# Editing a minibinder against bacterial thioredoxin

Target, bacterial thioredoxin: MSEEKGSVEPRVLSQENFEETINGSKPVLVDFFATWCGPCQMMLPVLHDIAKDEAENSFVVGALNIDDAPDIAAKYGVMSVPSFLVFKDGKEVARMMGAMPKEMLVEKVKSAIK

Starting binder: SEEEYSEEELERAYERILRRLRRRLRREVRRGRPVPFPALVPMRGGEVYPFAQYIRVRREEEVELAVEQFRRFLRQ

Modelled complex:
């Protein structure tokens, strides 16, 4: 299975890499999702576009399956999917809920990290 | 100028959404399964977004936490 296709995909987050990812040098947008969640699947191409456009310059895009990392979901009180949490220097600085247009999500992320 | 909602209209709409959410979650908490919750959410700028999400509560005290979490989202 391929890990990455030239950094155009959201980073797959897990218990093993979550903390190092949110404590990295760039802010991180994390998509908390579940495989049984239709709206989450609708956001997949949106997140890929964002990862291609924004991860190289402004922030990292990551995705975390709440069923694979329930302790992390619980730590941040994520009870709904999709949820989009923005981290800066290891701290949550914003969160958004529900599927939304790409431009709105990017604007909210950029507003939160400035 | 745009078709914006007054603060009172937004508050009324949000309270209706939140009451529906609470009722739905209370019915499902004993089963512990994800609950689909579509809603048309008005925003301060006059837009209305069709939000669709799944919410999972496993215990009754989590119902109020989920409702409060969504309230904070609606009011941002």
């Amino acid at each position: 299975m391929s890990e990455e296709k030239g950094s155009v995909e959201p980073r797959v987050l897990s218990q093993e890499n979550f903390e190092e990812t949110i404590n990295g040098s760039k802010p991180v947008l994390v998509d908390f999702f579940a495989t049984w969640c239709g709206p989450c699947q609708m956001m997949l191409p949106v997140l890929h576009d964002i990862a291609k456009d924004e991860a190289e310059n402004s922030f990292v895009v990551g995705a975390l399956n709440i069923d694979d990392a329930p302790d992390i979901a619980a730590k941040y009180g994520v009870m709904s999917v999709p949820s989009f949490l923005v981290f800066k220097d290891g701290k949550e600085v914003a969160r958004m809920m529900g599927a939304m247009p790409k431009e709105m999500l990017v604007e909210k992320v950029k507003s939160a990290i400035k | 100028s745009e078709e914006e909602y007054s603060e009172e209209e937004l508050e009324r709409a949000y309270e209706r959404i939140l009451r529906r959410l609470r009722r739905r979650l209370r019915r499902e908490v004993r089963r512990g399964r994800p609950v689909p919750f579509p809603a048309l959410v008005p925003m301060r700028g006059g837009e209305v977004y069709p939000f669709a999400q799944y919410i999972r509560v496993r215990r009754e005290e989590e119902v109020e936490l989920a409702v409060e979490q969504f309230r904070r989202f609606l009011r941002q």

All structures and binding outcomes described here were computed, not measured.

## The second strand and its neighbouring helix

The binder bearing F51V was predicted to engage the target more tightly than the starting sequence did. On the binder's second strand, F51 had rested against target M97 and G98, whereas valine only grazed these residues and A99. Lighter contact does not explain the gain, although valine's preference for strands may have helped. This variant became the parent sequence.

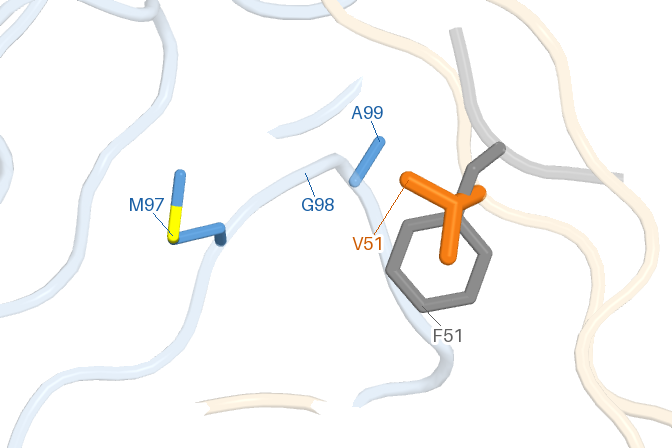
F51V beside target M97, G98 and A99, with the old side chain gray, the new one orange and target residues blue. Here and below, any dashes link polar atoms that lie close in one sampled model; a bond that most other predictions lack is treated as absent in the text.

Where F73Q was made, modelled affinity was roughly preserved. Glutamine, on the binder's second helix, kept the ring's contacts with target M96 and M97 and added a hydrogen bond to the M97 backbone, perhaps offsetting the loss of nonpolar surface. The parent sequence stayed unchanged.

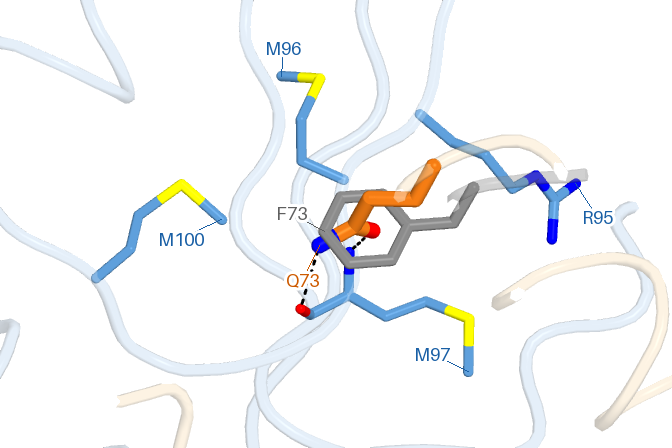
F73Q with target R95, M96, M97 and M100.

The expected effect of Y49G with F70L on affinity was strongly detrimental. Binder Y49 had lain against target M100, P101 and M104, and F70 against target M97, but the variant could not be placed reliably. Both edits removed aromatic surface from methionine contacts, so either could have been responsible. Neither was kept.

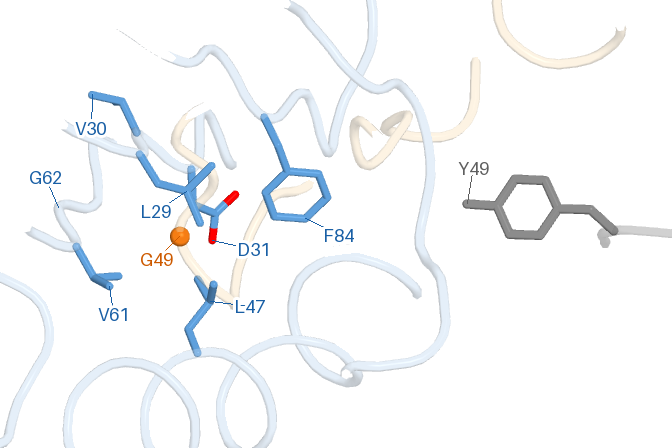
Y49G, with the variant laid onto the parent sequence's pose, and target residues including L29, V30 and D31.

The P34R and Y54F variant was predicted to bind far less strongly and was discarded. In the parent sequence, loop residue P34 touched target W36, while Y54 met target W36 and P39 and formed a backbone hydrogen bond with V81. No dependable complex emerged, leaving the loss of proline's rigidity inseparable from the loss of tyrosine's hydroxyl.

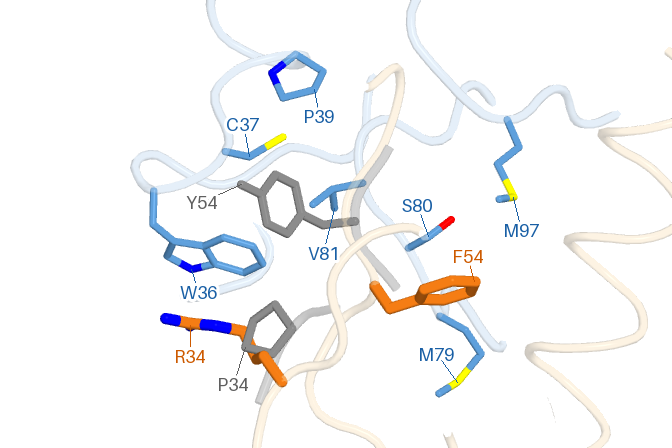
P34R and Y54F with target W36, C37, P39 and V81.

Versus the parent sequence, the Y49M and E62Y variant was expected to be much the weaker binder. It replaced the ring facing target M100, P101 and M104 with a flexible chain and put a bulky ring on the helix beside target M79. Its binding arrangement was uncertain, neither edit could be singled out, and both were dropped.

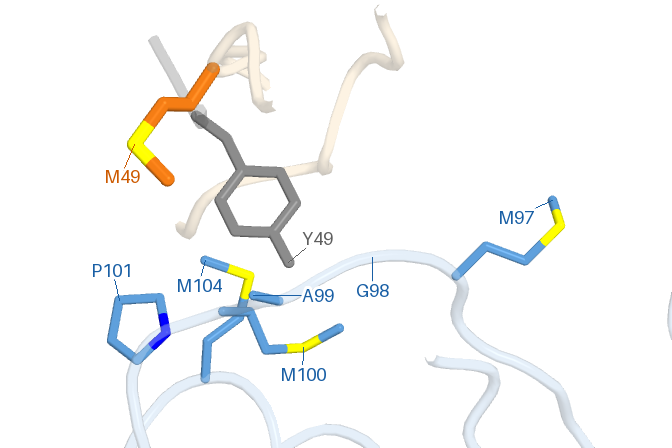
Y49M with target M100, P101 and M104.

When Y54F and V57I were made together, predicted binding went down sharply. I57 met target M79 more fully than valine had, but the binder shifted: F54 left target W36 and P39 for S80 and M97, and binder Q53 took over the backbone bond to target V81. Binder P34 and A52 also lost contacts. The strand seemed to have slipped out of register, and the pair was rejected.

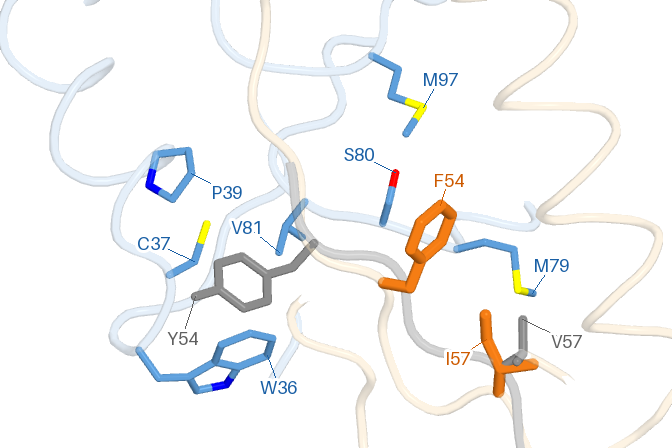
Y54F and V57I with target W36, P39, M79, S80 and M97.

The binder bearing M43R, Q69E and F73Q was predicted to engage the target less tightly than the parent sequence did. E69 gained a salt bridge to target R95 but lost the hydrogen bond to the G77 backbone, plausibly because glutamate lacks glutamine's donor group. R43 lost methionine's faint contact with target K108, while Q73 stayed against target M96 and M97. Since F73Q alone had been about neutral, suspicion fell on the other edits. The set was not retained.

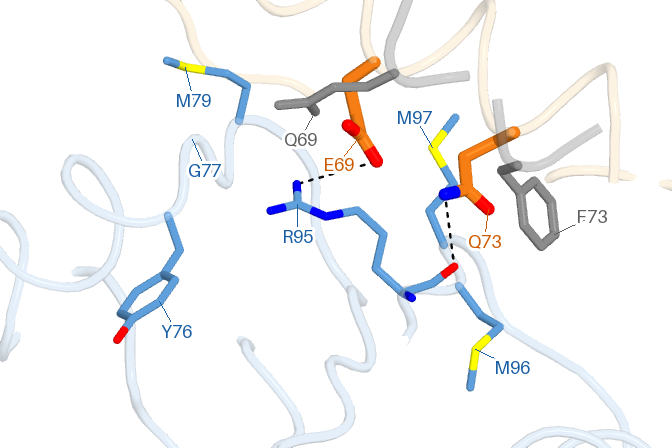
Q69E and F73Q with target G77, R95, M96 and M97.

## Contacts around target M79, S80 and P101

Where I55L was made, computed affinity fell steeply, so isoleucine stayed. I55 had sat against target S80, and the leucine variant had no trustworthy placement. The contacts did not explain so large a response to an isomer, though side-chain shape may have mattered.

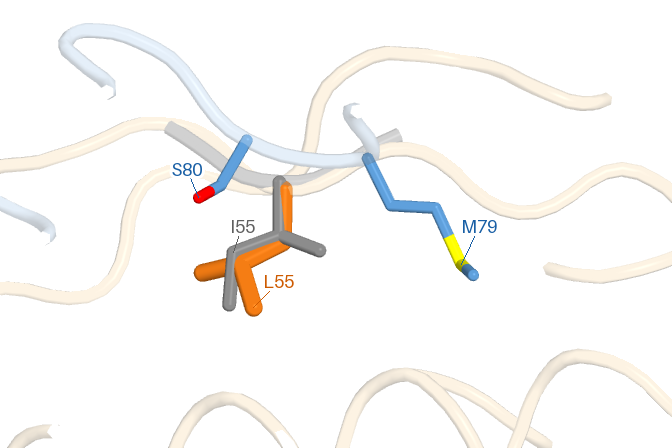
I55L with target M79 and S80.

The predicted effect of V51A, Q53K and R56A together was severely detrimental. These strand edits trimmed the side chain near target G98, replaced the glutamine bonded to target S80, and removed the arginine whose backbone paired with target M79. Alanine can still make backbone bonds but favours strands less than valine does. Without a reliable complex the cause remained open, and none was adopted.

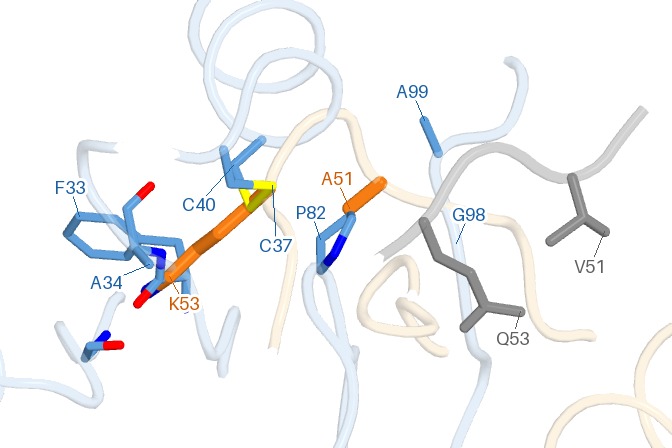
V51A and Q53K, with the variant laid onto the parent sequence's pose, and target residues including C37, P82, G98 and A99.

The Y49W and L65F variant was predicted to bind less strongly and was set aside. W49 kept target P101 and M104 but lost M100. On the helix, F65 reached target G77 as well as M79, while neighbouring binder A66 lost its contact with M79. The larger rings seemed to redistribute contacts without improving the fit.

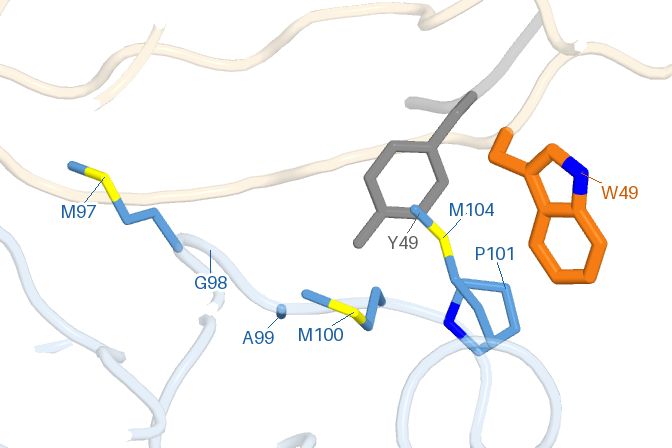
Y49W with target M100, P101 and M104.

Versus the parent sequence, the E62M variant was modelled as by far the weaker binder, and it went no further. Binder E62 had leaned on target M79, so a nonpolar replacement might have looked suitable, yet no credible arrangement was found. Glutamate may have served a role that its target contact did not reveal.

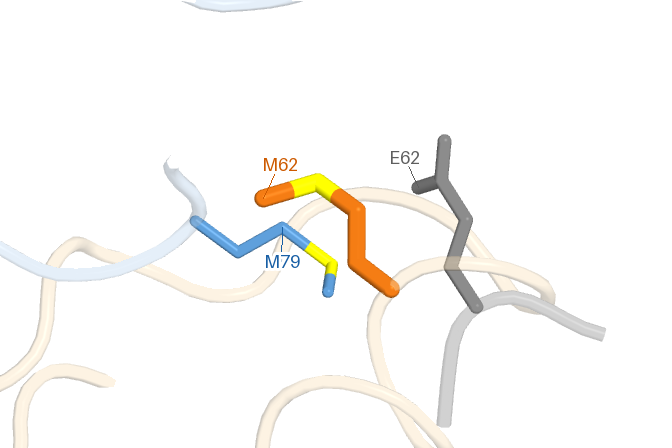
E62M and target M79, with the variant laid onto the parent sequence's pose.

When Y54M, I55F and F73Q were combined, predicted binding went up greatly. M54 kept target W36, P39 and the backbone bond to V81, and also touched C37. F55 extended from target S80 to M97, and Q73 added a bond to the M97 backbone. Nearby, binder R56 gained contact with target W36 and a salt bridge to D67, while binder V57 settled against target M79. Flexible methionine and a broad ring may have seated the strand better, but no single edit could be credited. All three entered the parent sequence.

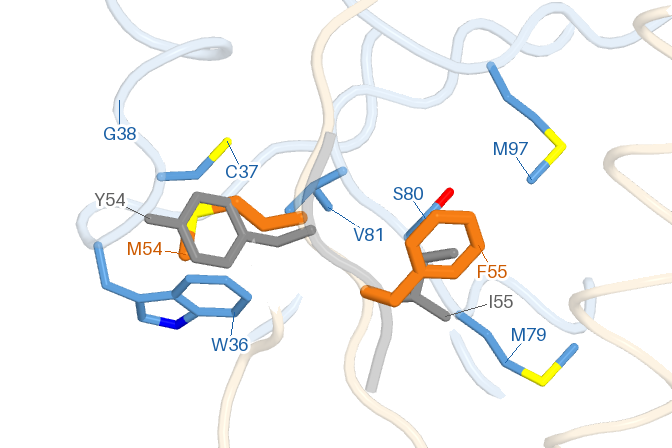
Y54M and I55F with target W36, C37, S80, V81 and M97.

## The target helix at M104 and the centre of the interface

The binder bearing P38D and M43R was predicted to engage the target more tightly than the new parent sequence did. Both edits lay on the binder's first strand, where position 38 had no lasting target contact before or after. R43 preserved methionine's contact with target M104 and added a salt bridge to E107, and binder P50 met target P101. Arginine's long stem and charged tip plausibly suited this mixed surface, though it had found no such partners in the earlier M43R variant, and P38D may have contributed. Both were carried forward.

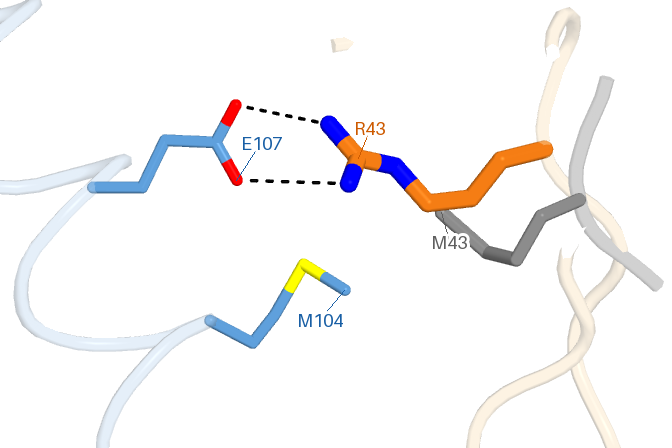
M43R with target M104 and E107.

Where Q53W was made, modelled affinity dropped heavily. Tryptophan stayed against target M97 and G98 but exchanged the hydrogen bond to S80 for one to the M97 backbone. Binder R43 lost its salt bridge and approached the like charge of target K108, while binder P50 and F55 lost contacts. The bulky ring apparently disturbed the wider interface and was not kept.

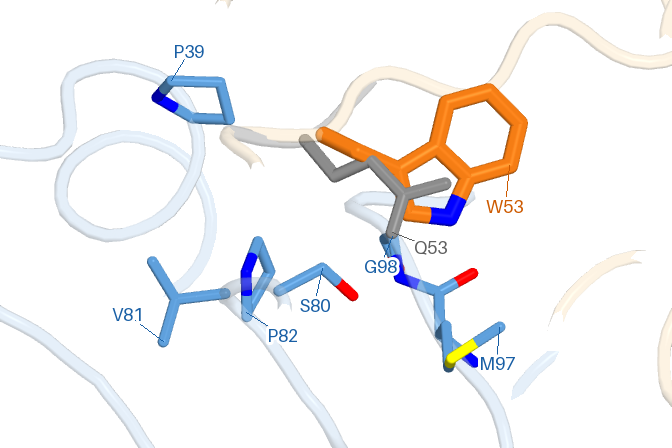
Q53W with target S80, M97 and G98.

The expected effect of Y49L on affinity was detrimental, so tyrosine remained. Leucine still touched target M104 but no longer P101. Binder P50 also lost P101, and R43 lost target M104 and E107, suggesting that tyrosine helped position this whole edge.

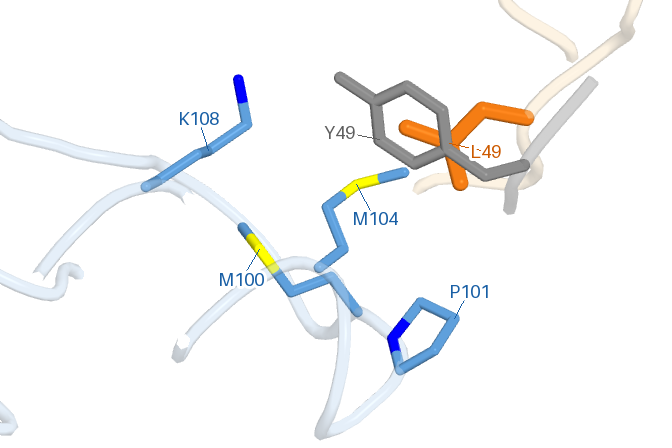
Y49L with target M100, P101, M104 and K108.

The Q53P variant was predicted to bind less strongly and was likewise rejected. Proline retained target G98 but gave up M97 and the hydrogen bond to S80, and binder V57 parted from target M79. As with tryptophan, losing the S80 bond may have mattered, and proline also tends to fit strands poorly.

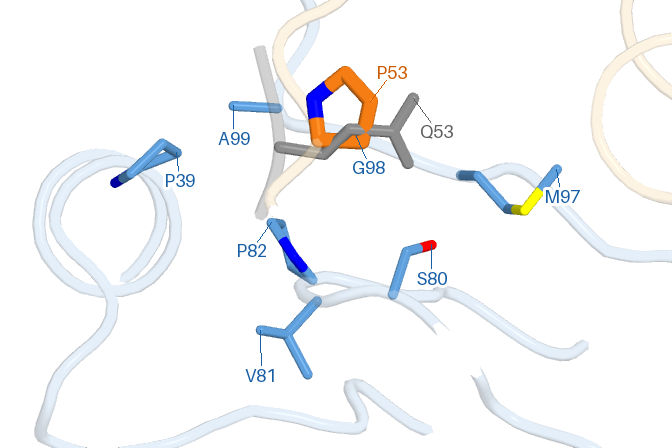
Q53P with target S80, M97 and G98.

## The whole interface

The best design overall carried P38D, M43R, F51V, Y54M, I55F and F73Q. Its interface was modelled with confidence, and it was predicted to bind far better than the starting sequence.

Final binder: SEEEYSEEELERAYERILRRLRRRLRREVRRGRPVPFDALVPRRGGEVYPVAQMFRVRREEEVELAVEQFRRQLRQ

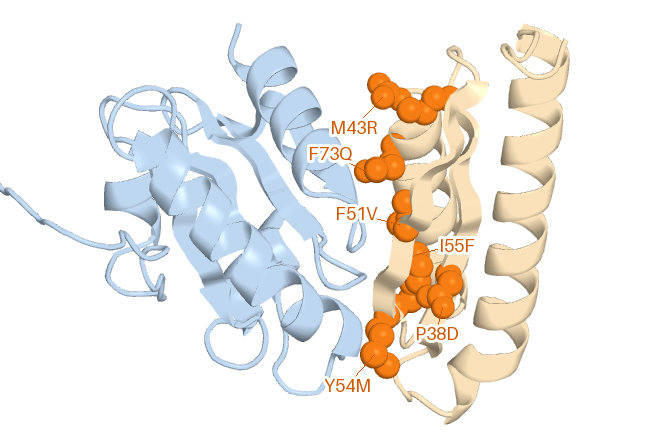
The final complex, with the target pale blue, the binder pale orange and side chains that differ from the start as orange spheres.

The predictions favoured a binder strand whose backbone at positions 52, 54 and 56 paired with target A99, V81 and M79. Along it, they preferred tyrosine at 49 against target P101 and M104, compact valine at 51, and glutamine at 53 bonded to target S80. Methionine at 54 beside target W36 and phenylalanine at 55 against target M97 were favoured in combination with glutamine at 73.

On the binder's helix, E62, L65 and A66 covered target M79, F70 met target M97, and the amides of Q69 and Q73 bonded to the target backbone. Binder arginines at 43 and 56 complemented target E107 and D67.

The predictions disfavoured leucine at 49 or 55, tryptophan or proline at 53, methionine at 62, and both combinations containing phenylalanine at 54. Overall, they favoured side chains that extended contact while preserving the strand's backbone pairing, and added bulk or chemical similarity alone was a poor guide.